Designing a minibinder against a cytochrome c biogenesis protein

The target is a cytochrome c biogenesis protein from Actinomycetes, possibly a single domain of it.

Target sequence: MKRLKIEISVPESHAEAVIEALHAAGAGRVGEYARCSSVWKVTGNWQALPGSRPYDGEVGVVQHSEECRIESVCELDRAAAVQQAVREAHPYEEAVIHFLPLYEP

Starting binder sequence: SKEEEEAEKEQKELIKEFAEELRELKRNHSPKEFRRAAKELFQEYLLPIARLANKAGDFSDFDEFVKIYREFQQ

In silico complex, binder last:
């Protein structure tokens, strides 16, 4: 079964909830290891456009905020469940989660 | 193991409590108010349930928790 890389950006206030939800939905299982994920701090840059309901910041103002970048992996058949769990745990109106196919030679 | 079985049981209890409270919210709120209150309730239960799911090592009950929430949103 093909695996996907998972990439998430989330405010630190919700990082733990997202990580636990991510693992509980089936991500982070690699061989004989569970709860596998990598977390690091980044500067997020973004600008809310007219019509948005920003969790943080003001419409029209470019923001520079500290966020957590979370990376993990899941099997293809768990991707939908992982996406659902993370979206509901995420504070943003547009949750930042991406799935990338892994090339496994 | 006994710890995994206990986590499973406790998780199921919390999911039942969540579902019960969610039904009460739906009966007592307008659809607009319900949507906001339901998300707050989901997020209140999320971390404890996720921790128990990870301790139990099985994600089928966690899937049920998320499914319950999503079904009430429709």
């Amino acid at each position: 079964m093909k695996r996907l890389k998972i990439e998430i950006s989330v405010p630190e206030s919700h990082a733990e909830a997202v990580i636990e939800a991510l693992h509980a939905a089936g991500a982070g299982r690699v061989g004989e290891y569970a709860r596998c994920s990598s977390v690091w701090k980044v500067t997020g840059n973004w600008q809310a456009l007219p019509g948005s309901r920003p969790y943080d910041g003001e419409v029209g103002v470019v923001q520079h905020s500290e966020e957590c970048r979370i990376e993990s992996v899941c099997e293809l058949d768990r991707a939908a469940a992982v996406q659902q769990a993370v979206r509901e745990a995420h504070p943003y109106e547009e949750a930042v989660i991406h799935f990338l196919p892994l090339y496994e030679p | 193991s006994k710890e995994e079985e206990e986590a499973e049981k406790e998780q199921k209890e919390l999911i039942k409590e969540f579902a019960e409270e969610l039904r009460e919210l739906k009966r007592n709120h307008s659809p607009k108010e319900f949507r906001r209150a339901a998300k707050e309730l989901f997020q209140e239960y999320l971390l404890p349930i996720a921790r128990l799911a990870n301790k139990a090592g099985d994600f089928s009950d966690f899937d049920e928790f998320v499914k319950i929430y999503r079904e009430f949103q429709q």

All structures and binding changes described here are computed predictions, not laboratory measurements.

Step 1. The template, meaning the best design so far, is initially the starting binder. Leu46Met replaces a leucine in its second helix that rests against target Ala89. What does this do to predicted affinity? Result: Lowers it sharply. No reliable binding arrangement emerges. Methionine is also hydrophobic, but its longer, flexible chain may fit this spot less well than branched leucine.

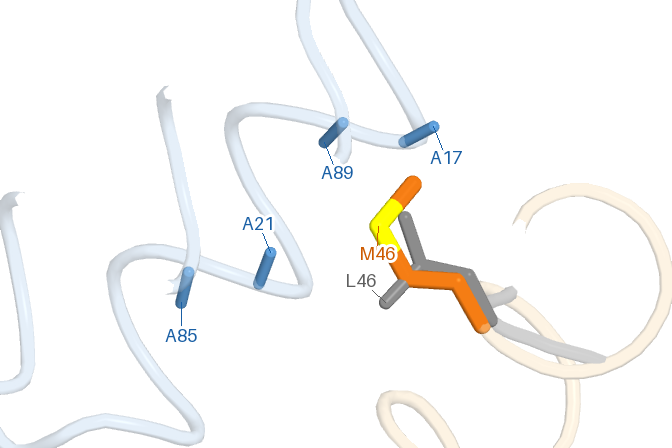
Leu46Met is overlaid on the template's pose near target Ala21 and Ala89, with the old side chain gray, the new one orange and target residues blue. Throughout, dashed lines are the polar contacts of just the one model drawn; the text goes by what most predictions agree on, which may be fewer bonds.

Step 2. Leu47Ile/Asn54His alters the same helix. Binder Leu47 lies against target Glu16, Ala17 and Glu20. Binder Asn54 hydrogen-bonds to Glu20 and to the backbone of Glu20 and Ala24, and touches His23 and Arg35. Is the pair harmful or helpful to the modelled complex? Result: Very harmful. The binder has no dependable placement. Histidine may be too bulky for asparagine's hydrogen bonds, though isoleucine could share the blame.

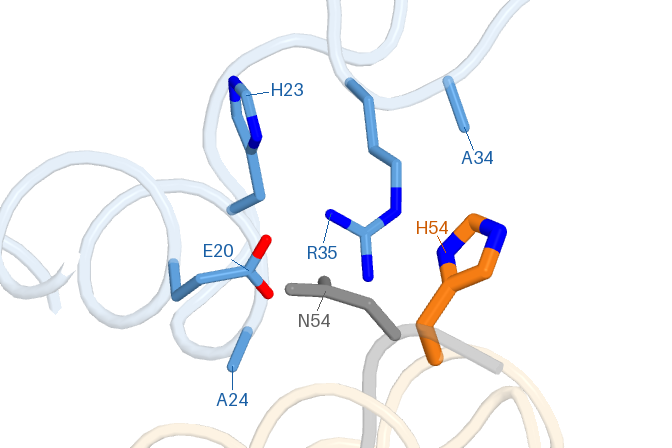
Asn54His is shown with target Glu20, His23, Ala24 and Arg35.

Step 3. Phe42Pro/Phe59His replaces two binder rings: Phe42 meets target Glu88, and Phe59, in the third helix, covers target Ala25, Gly26 and Arg78. Does predicted binding go up, down or stay flat? Result: Far down. The model cannot settle on a complex. Proline lacks the backbone NH that a helix needs, making it a plausible culprit, but it is not tested alone.

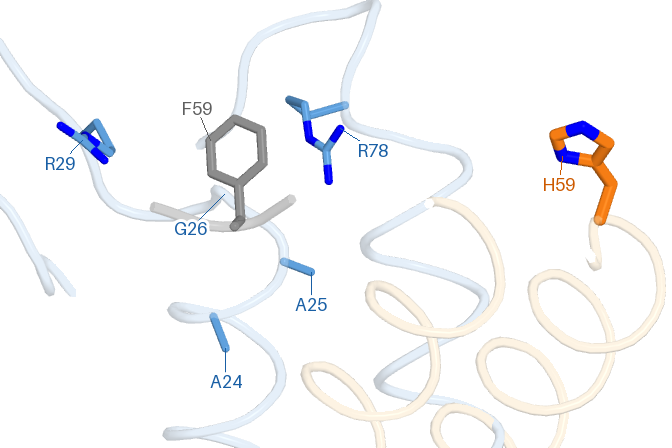
Phe59His is overlaid on the template's pose beside target Ala25, Gly26 and Arg78.

Step 4. Arg51Tyr/Asn54Leu/Arg70Thr changes three polar binder residues. Arg51 forms a salt bridge with target Glu16, Asn54 bonds to Glu20 and Ala24, and Arg70 hydrogen-bonds to Gln84. Does this affect modelled binding? Result: It seems to: binding weakens greatly. The docking becomes uncertain. Tyrosine has no positive charge, leucine's side chain cannot hydrogen-bond and threonine is short, so several links may fail together.

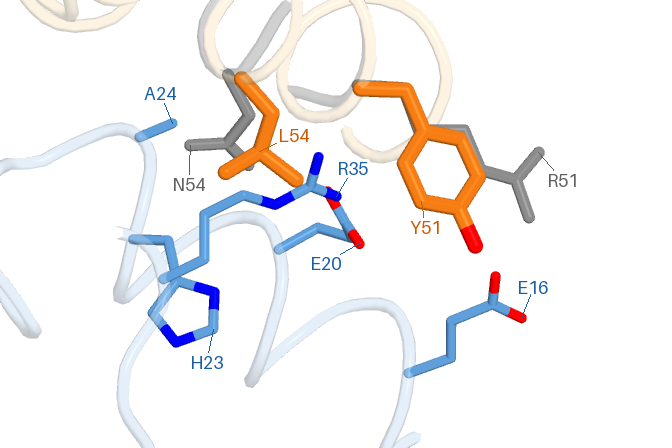
Asn54Leu and Arg51Tyr are overlaid on the template's pose near target Glu16, Glu20 and Ala24.

Step 5. In Phe42Leu/Gln43Ile/Arg70Tyr, the outgoing Phe42 contacts target Glu88, Gln43 grazes Glu88, Ala89 and His90, and Arg70 bonds to Gln84. What happens to predicted affinity? Result: It falls steeply. No trustworthy complex is found. Trading polar side chains for less polar ones may suit this end of the target helix poorly, but the three effects cannot be separated.

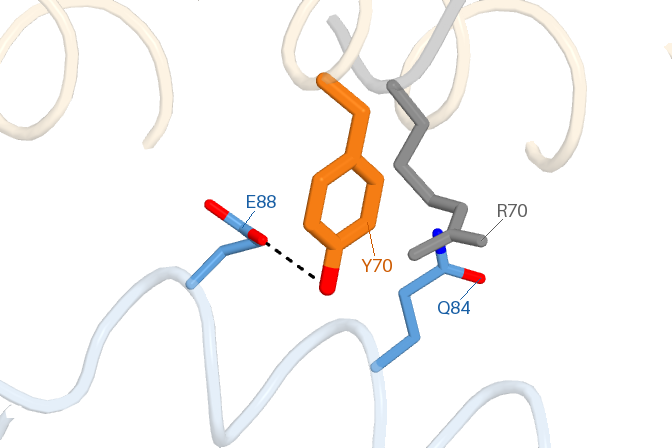
Arg70Tyr is shown with target Gln84 and Glu88.

Step 6. Phe59Tyr/Asp63Ser/Arg70Glu runs along the binder's third helix, where Phe59 touches target Ala25, Gly26 and Arg78, Asp63 forms a salt bridge with Arg78, and Arg70 bonds to Gln84. Is this harmful or helpful in the prediction? Result: Strongly harmful. The binder's position is left in doubt. Serine gives up the charge pairing, and glutamate brings negative charge toward target Glu88; either could contribute.

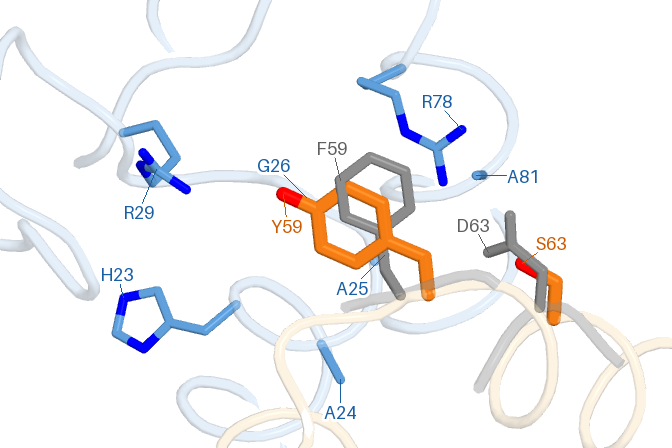
Phe59Tyr and Asp63Ser are shown with target Ala25, Gly26, Arg78 and Ala81.

Step 7. Gln43Lys/Asn54Glu/Phe59Glu places charges in the binder where Gln43 brushes target residues 88 to 90, Asn54 bonds to Glu20 and Ala24, and Phe59 covers Ala25, Gly26 and Arg78. Up, down or flat for predicted binding? Result: Down, by a lot. No convincing arrangement appears. Glu54 might be repelled by target Glu20, although the other mutations may matter too.

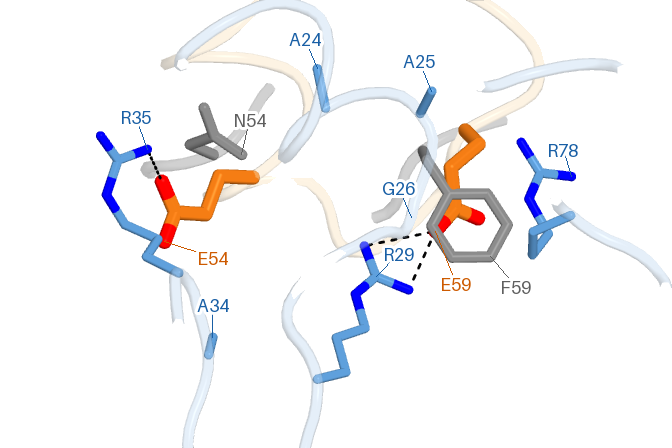
Phe59Glu and Asn54Glu are shown with target Ala24, Ala25, Arg35 and Arg78.

Step 8. Gly57Asn adds a side chain in a binder loop, where the glycine only skims target Arg29. Does it affect computed binding? Result: It seems to: binding weakens. Asn57 hydrogen-bonds to Arg29, and binder Leu46 gains contact with Ala21, so the contacts do not explain the decline. The loop may need glycine's backbone freedom.

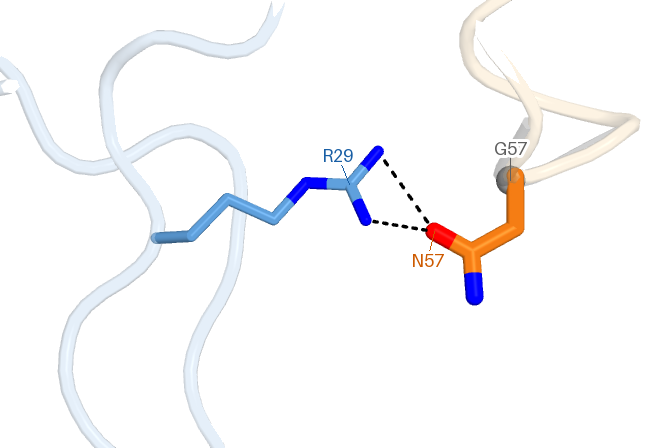
Gly57Asn is shown with target Arg29.

Step 9. Phe59Gln/Val66Thr makes two third-helix positions polar. Binder Phe59 covers target Ala25, Gly26 and Arg78, while Val66 lightly touches Gln84 and Ala85. What does the pair do to predicted affinity? Result: Leaves it about unchanged, and the template stays. Both new residues make only faint contact. Binder Leu46 reaches Glu88, while Phe62 loses Ala21 and Arg70 sits less closely against Gln84. The ring at 59 appears dispensable.

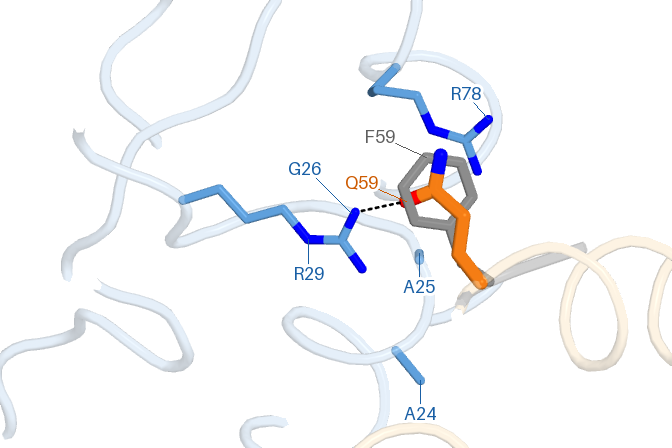
Phe59Gln is shown with target Ala24, Ala25, Gly26 and Arg78.

Step 10. Asp63Tyr replaces the binder aspartate that pairs with target Arg78. Is it harmful or helpful to the modelled complex? Result: Very harmful. The model finds no secure placement. A neutral ring cannot form the salt bridge, and its bulk may add to the problem.

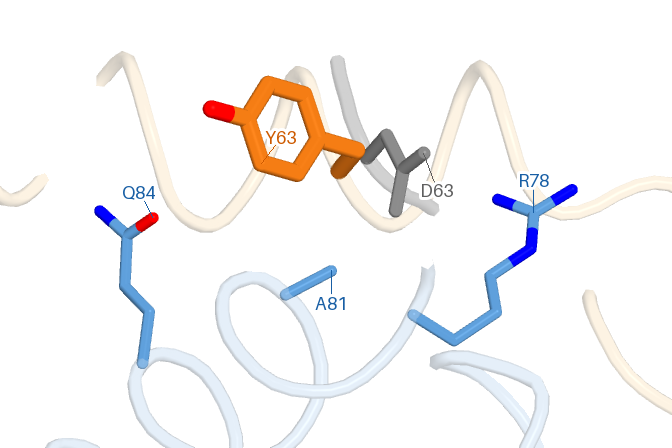
Asp63Tyr is shown with target Arg78, Ala81 and Gln84.

Step 11. Ala50Lys lengthens a second-helix binder residue that sits against target Glu20. Is predicted binding up, down or flat? Result: Sharply down. No reliable complex forms in the model. Although lysine complements glutamate in charge, the helices probably lie too close here to admit a long side chain.

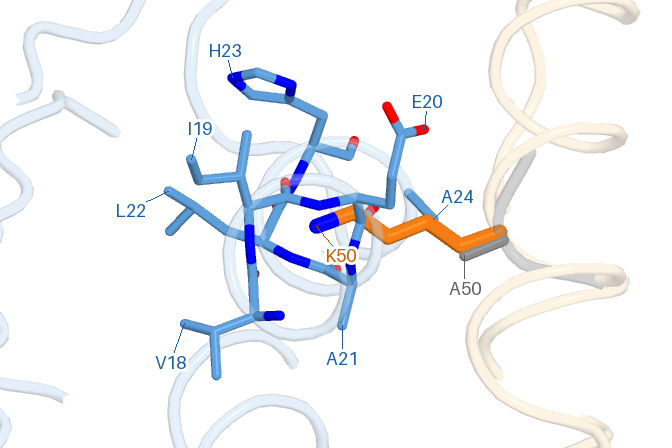
Ala50Lys is overlaid on the template's pose near target Glu20, Ala21 and Ala24.

Step 12. Asn54Asp swaps an amide for a carboxylate at the binder residue that hydrogen-bonds to target Glu20 and the backbone of Glu20 and Ala24. Does this affect predicted binding? Result: It seems to: binding weakens drastically. The docking is unresolved. Aspartate keeps the shape but cannot donate hydrogen bonds, and it faces an acidic residue. Asparagine's exact combination of size and bonding seems important, consistent with the histidine, leucine and glutamate variants.

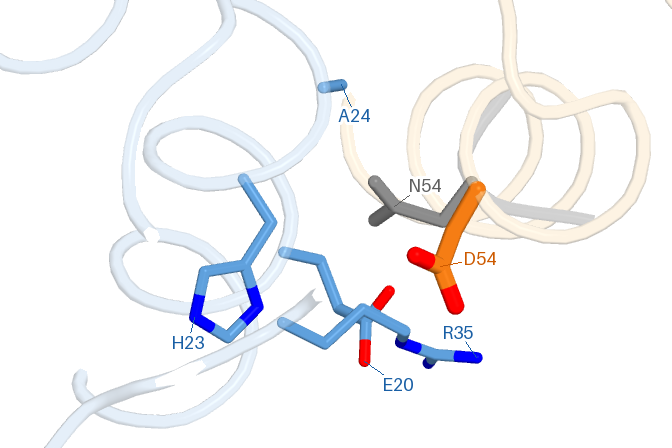
Asn54Asp is overlaid on the template's pose beside target Glu20, His23, Ala24 and Arg35.

Step 13. Phe59Ile/Tyr69Arg replaces two rings in the binder's third helix. Phe59 contacts target Ala25, Gly26 and Arg78, and Tyr69 lies against Glu88. What does this do to predicted affinity? Result: Raises it, and the variant becomes the template. Ile59 keeps only the Arg78 contact, while Arg69 stays against Glu88 and adds a salt bridge. Elsewhere, binder Leu46 meets Ala21, Asn54 gains a backbone hydrogen bond with Arg35, and Gln73 bonds to Glu88. The charge pairing is a plausible benefit, though this step cannot divide the credit.

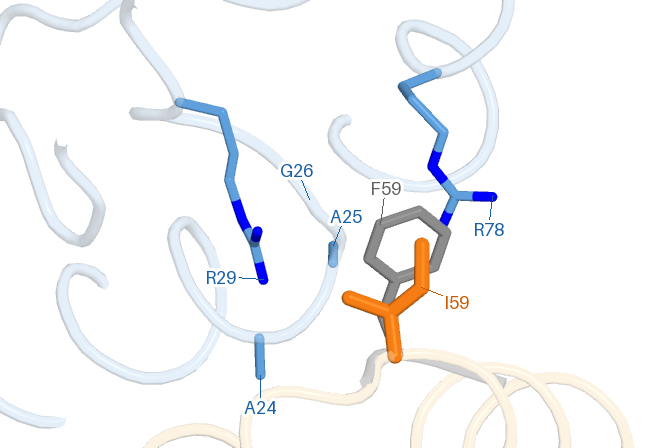
Phe59Ile is shown with target Ala25, Gly26 and Arg78.

Step 14. Gln73Lys alters a residue in the binder's tail that now hydrogen-bonds to target Glu88. Is it harmful or helpful to the modelled complex? Result: Helpful, and it joins the template. Lys73 forms a salt bridge with Glu88, which apparently welcomes a second positive partner alongside binder Arg69.

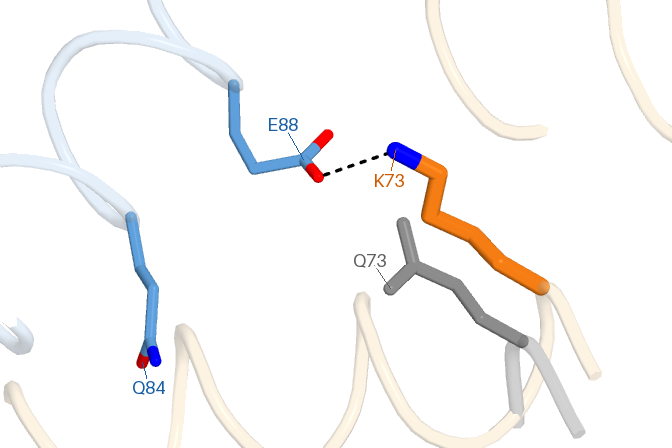
Gln73Lys is shown with target Gln84 and Glu88.

Step 15. Arg51Leu replaces the binder arginine that pairs with target Glu16 and leans on Glu20. Up, down or flat for computed binding? Result: Far down. Leu51 still touches Glu20, but the salt bridge is gone. These two glutamates seem to need a positive partner, which the earlier tyrosine also could not supply.

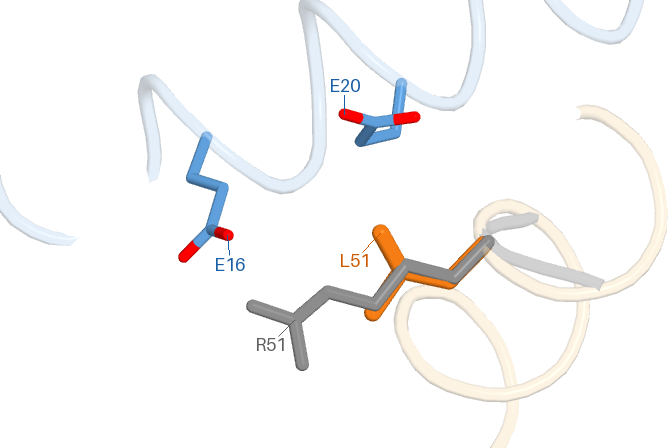
Arg51Leu is shown with target Glu16 and Glu20.

Step 16. Arg69Tyr restores the original binder residue in place of the arginine paired with target Glu88. Does it affect predicted binding? Result: It seems to: binding weakens. Tyr69 touches Glu88 without a salt bridge, and a new contact between binder Phe62 and Ala85 does not compensate. This isolates a benefit of Arg69, probably its charge, even with Lys73 present.

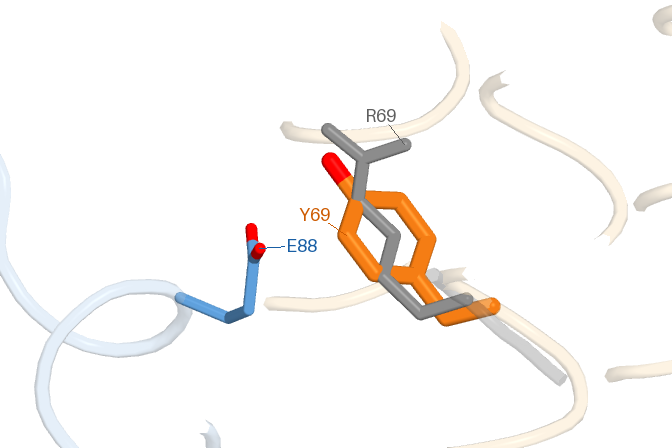
Arg69Tyr is shown with target Glu88.

Step 17. Gln43Glu/Phe62Val changes both contacting helices. Binder Gln43 now hydrogen-bonds to the backbone of target Glu88, Ala89 and His90, while Phe62 covers Ala21, Ala24 and Ala25. What happens to predicted affinity? Result: It drops heavily. The binder cannot be placed with confidence. Glutamate cannot donate hydrogen bonds to backbone carbonyls, and valine may leave a gap over the alanines; either could be responsible.

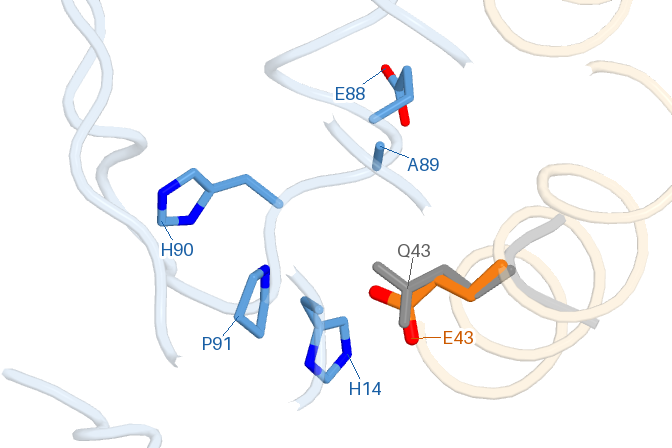
Gln43Glu is overlaid on the template's pose near target Glu88, Ala89 and His90.

Step 18. In Pro31Lys/Ser60Glu/Val66Leu, binder Pro31 and Ser60 have no lasting target contact, while Val66 now rests against target Gln84 and Ala85. Is the trio harmful or helpful in the prediction? Result: Helpful, and all three enter the template. Leu66 extends to Ala81 and adds a backbone hydrogen bond with Gln84; Lys31 and Glu60 remain off the interface. Binder Phe62 trades Ala21 for Ala85 and Arg70 bonds to Gln84, while Lys39 and Gln43 lose bonds to the backbone of His90 and Ala89, respectively. Leucine may fill the space better, but the other two could help indirectly.

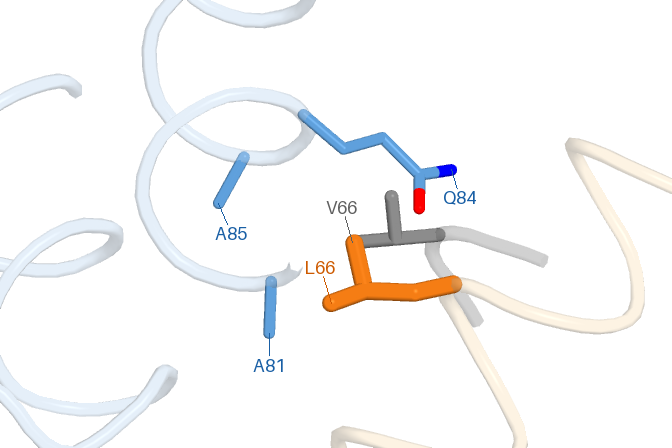
Val66Leu is shown with target Ala81, Gln84 and Ala85.

Step 19. Asp63Phe replaces the binder's salt-bridge partner for target Arg78. Is predicted binding up, down or flat? Result: Steeply down. Phe63 touches Ala25 and Ala81, and binder Phe62 regains Ala21, but the salt bridge disappears and Ile59 loses Arg78. As the tyrosine and serine variants also suggest, negative charge seems to matter here, and hydrophobic contact does not replace it.

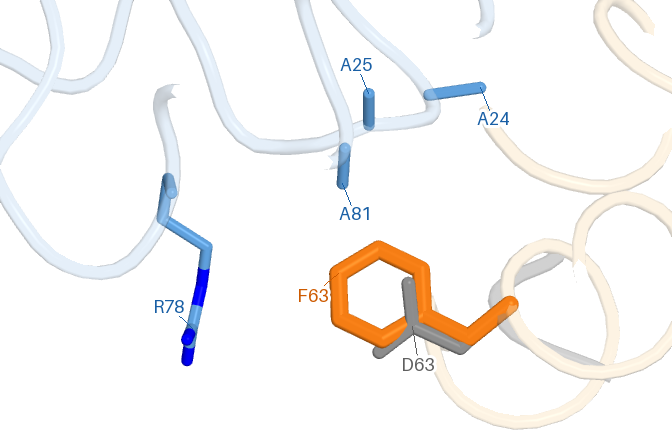
Asp63Phe is shown with target Ala25, Arg78 and Ala81.

The best design is the template from step 18, carrying Pro31Lys/Phe59Ile/Ser60Glu/Val66Leu/Tyr69Arg/Gln73Lys. It is predicted to bind far better than the starting binder, with a confidently modelled interface.

Final binder sequence: SKEEEEAEKEQKELIKEFAEELRELKRNHSKKEFRRAAKELFQEYLLPIARLANKAGDIEDFDEFLKIRREFKQ

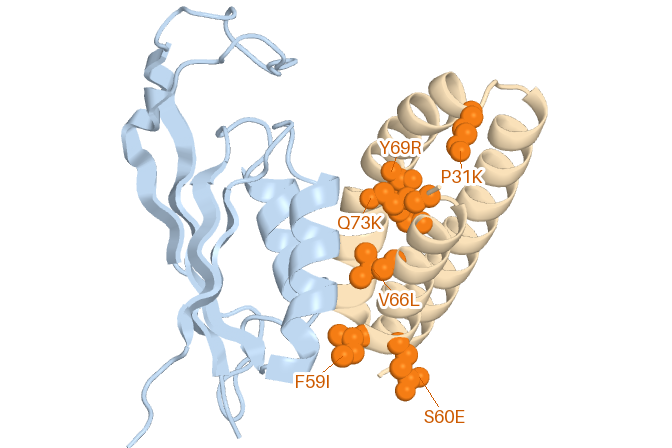
The final complex shows the target in pale blue and the binder in pale orange, with side chains that differ from the start as orange spheres.

The predictions favor a hydrophobic center over the target's alanines, ringed by matched charges. In the center, binder Leu46 meets Ala21 and Ala89, Phe62 covers Ala24, Ala25 and Ala85, and Leu66 reaches Ala81 and Ala85. Around it, they favor positive residues at binder 51 for Glu16 and at 69 and 73 for Glu88, and aspartate at 63 for Arg78. Facing target Glu20, they favor a small alanine at 50 and a hydrogen-bond-donating asparagine at 54. Binder Phe42, Gln43, Leu47 and Arg70 also make contacts and seem worth keeping, though they, like Phe62 and position 66, are changed only in combinations. Position 59 is more tolerant.

The predictions argue against trading salt bridges for hydrophobic contact, crowding position 50, putting an acid at 54, and assuming that modest swaps such as Leu46Met or Gly57Asn are safe.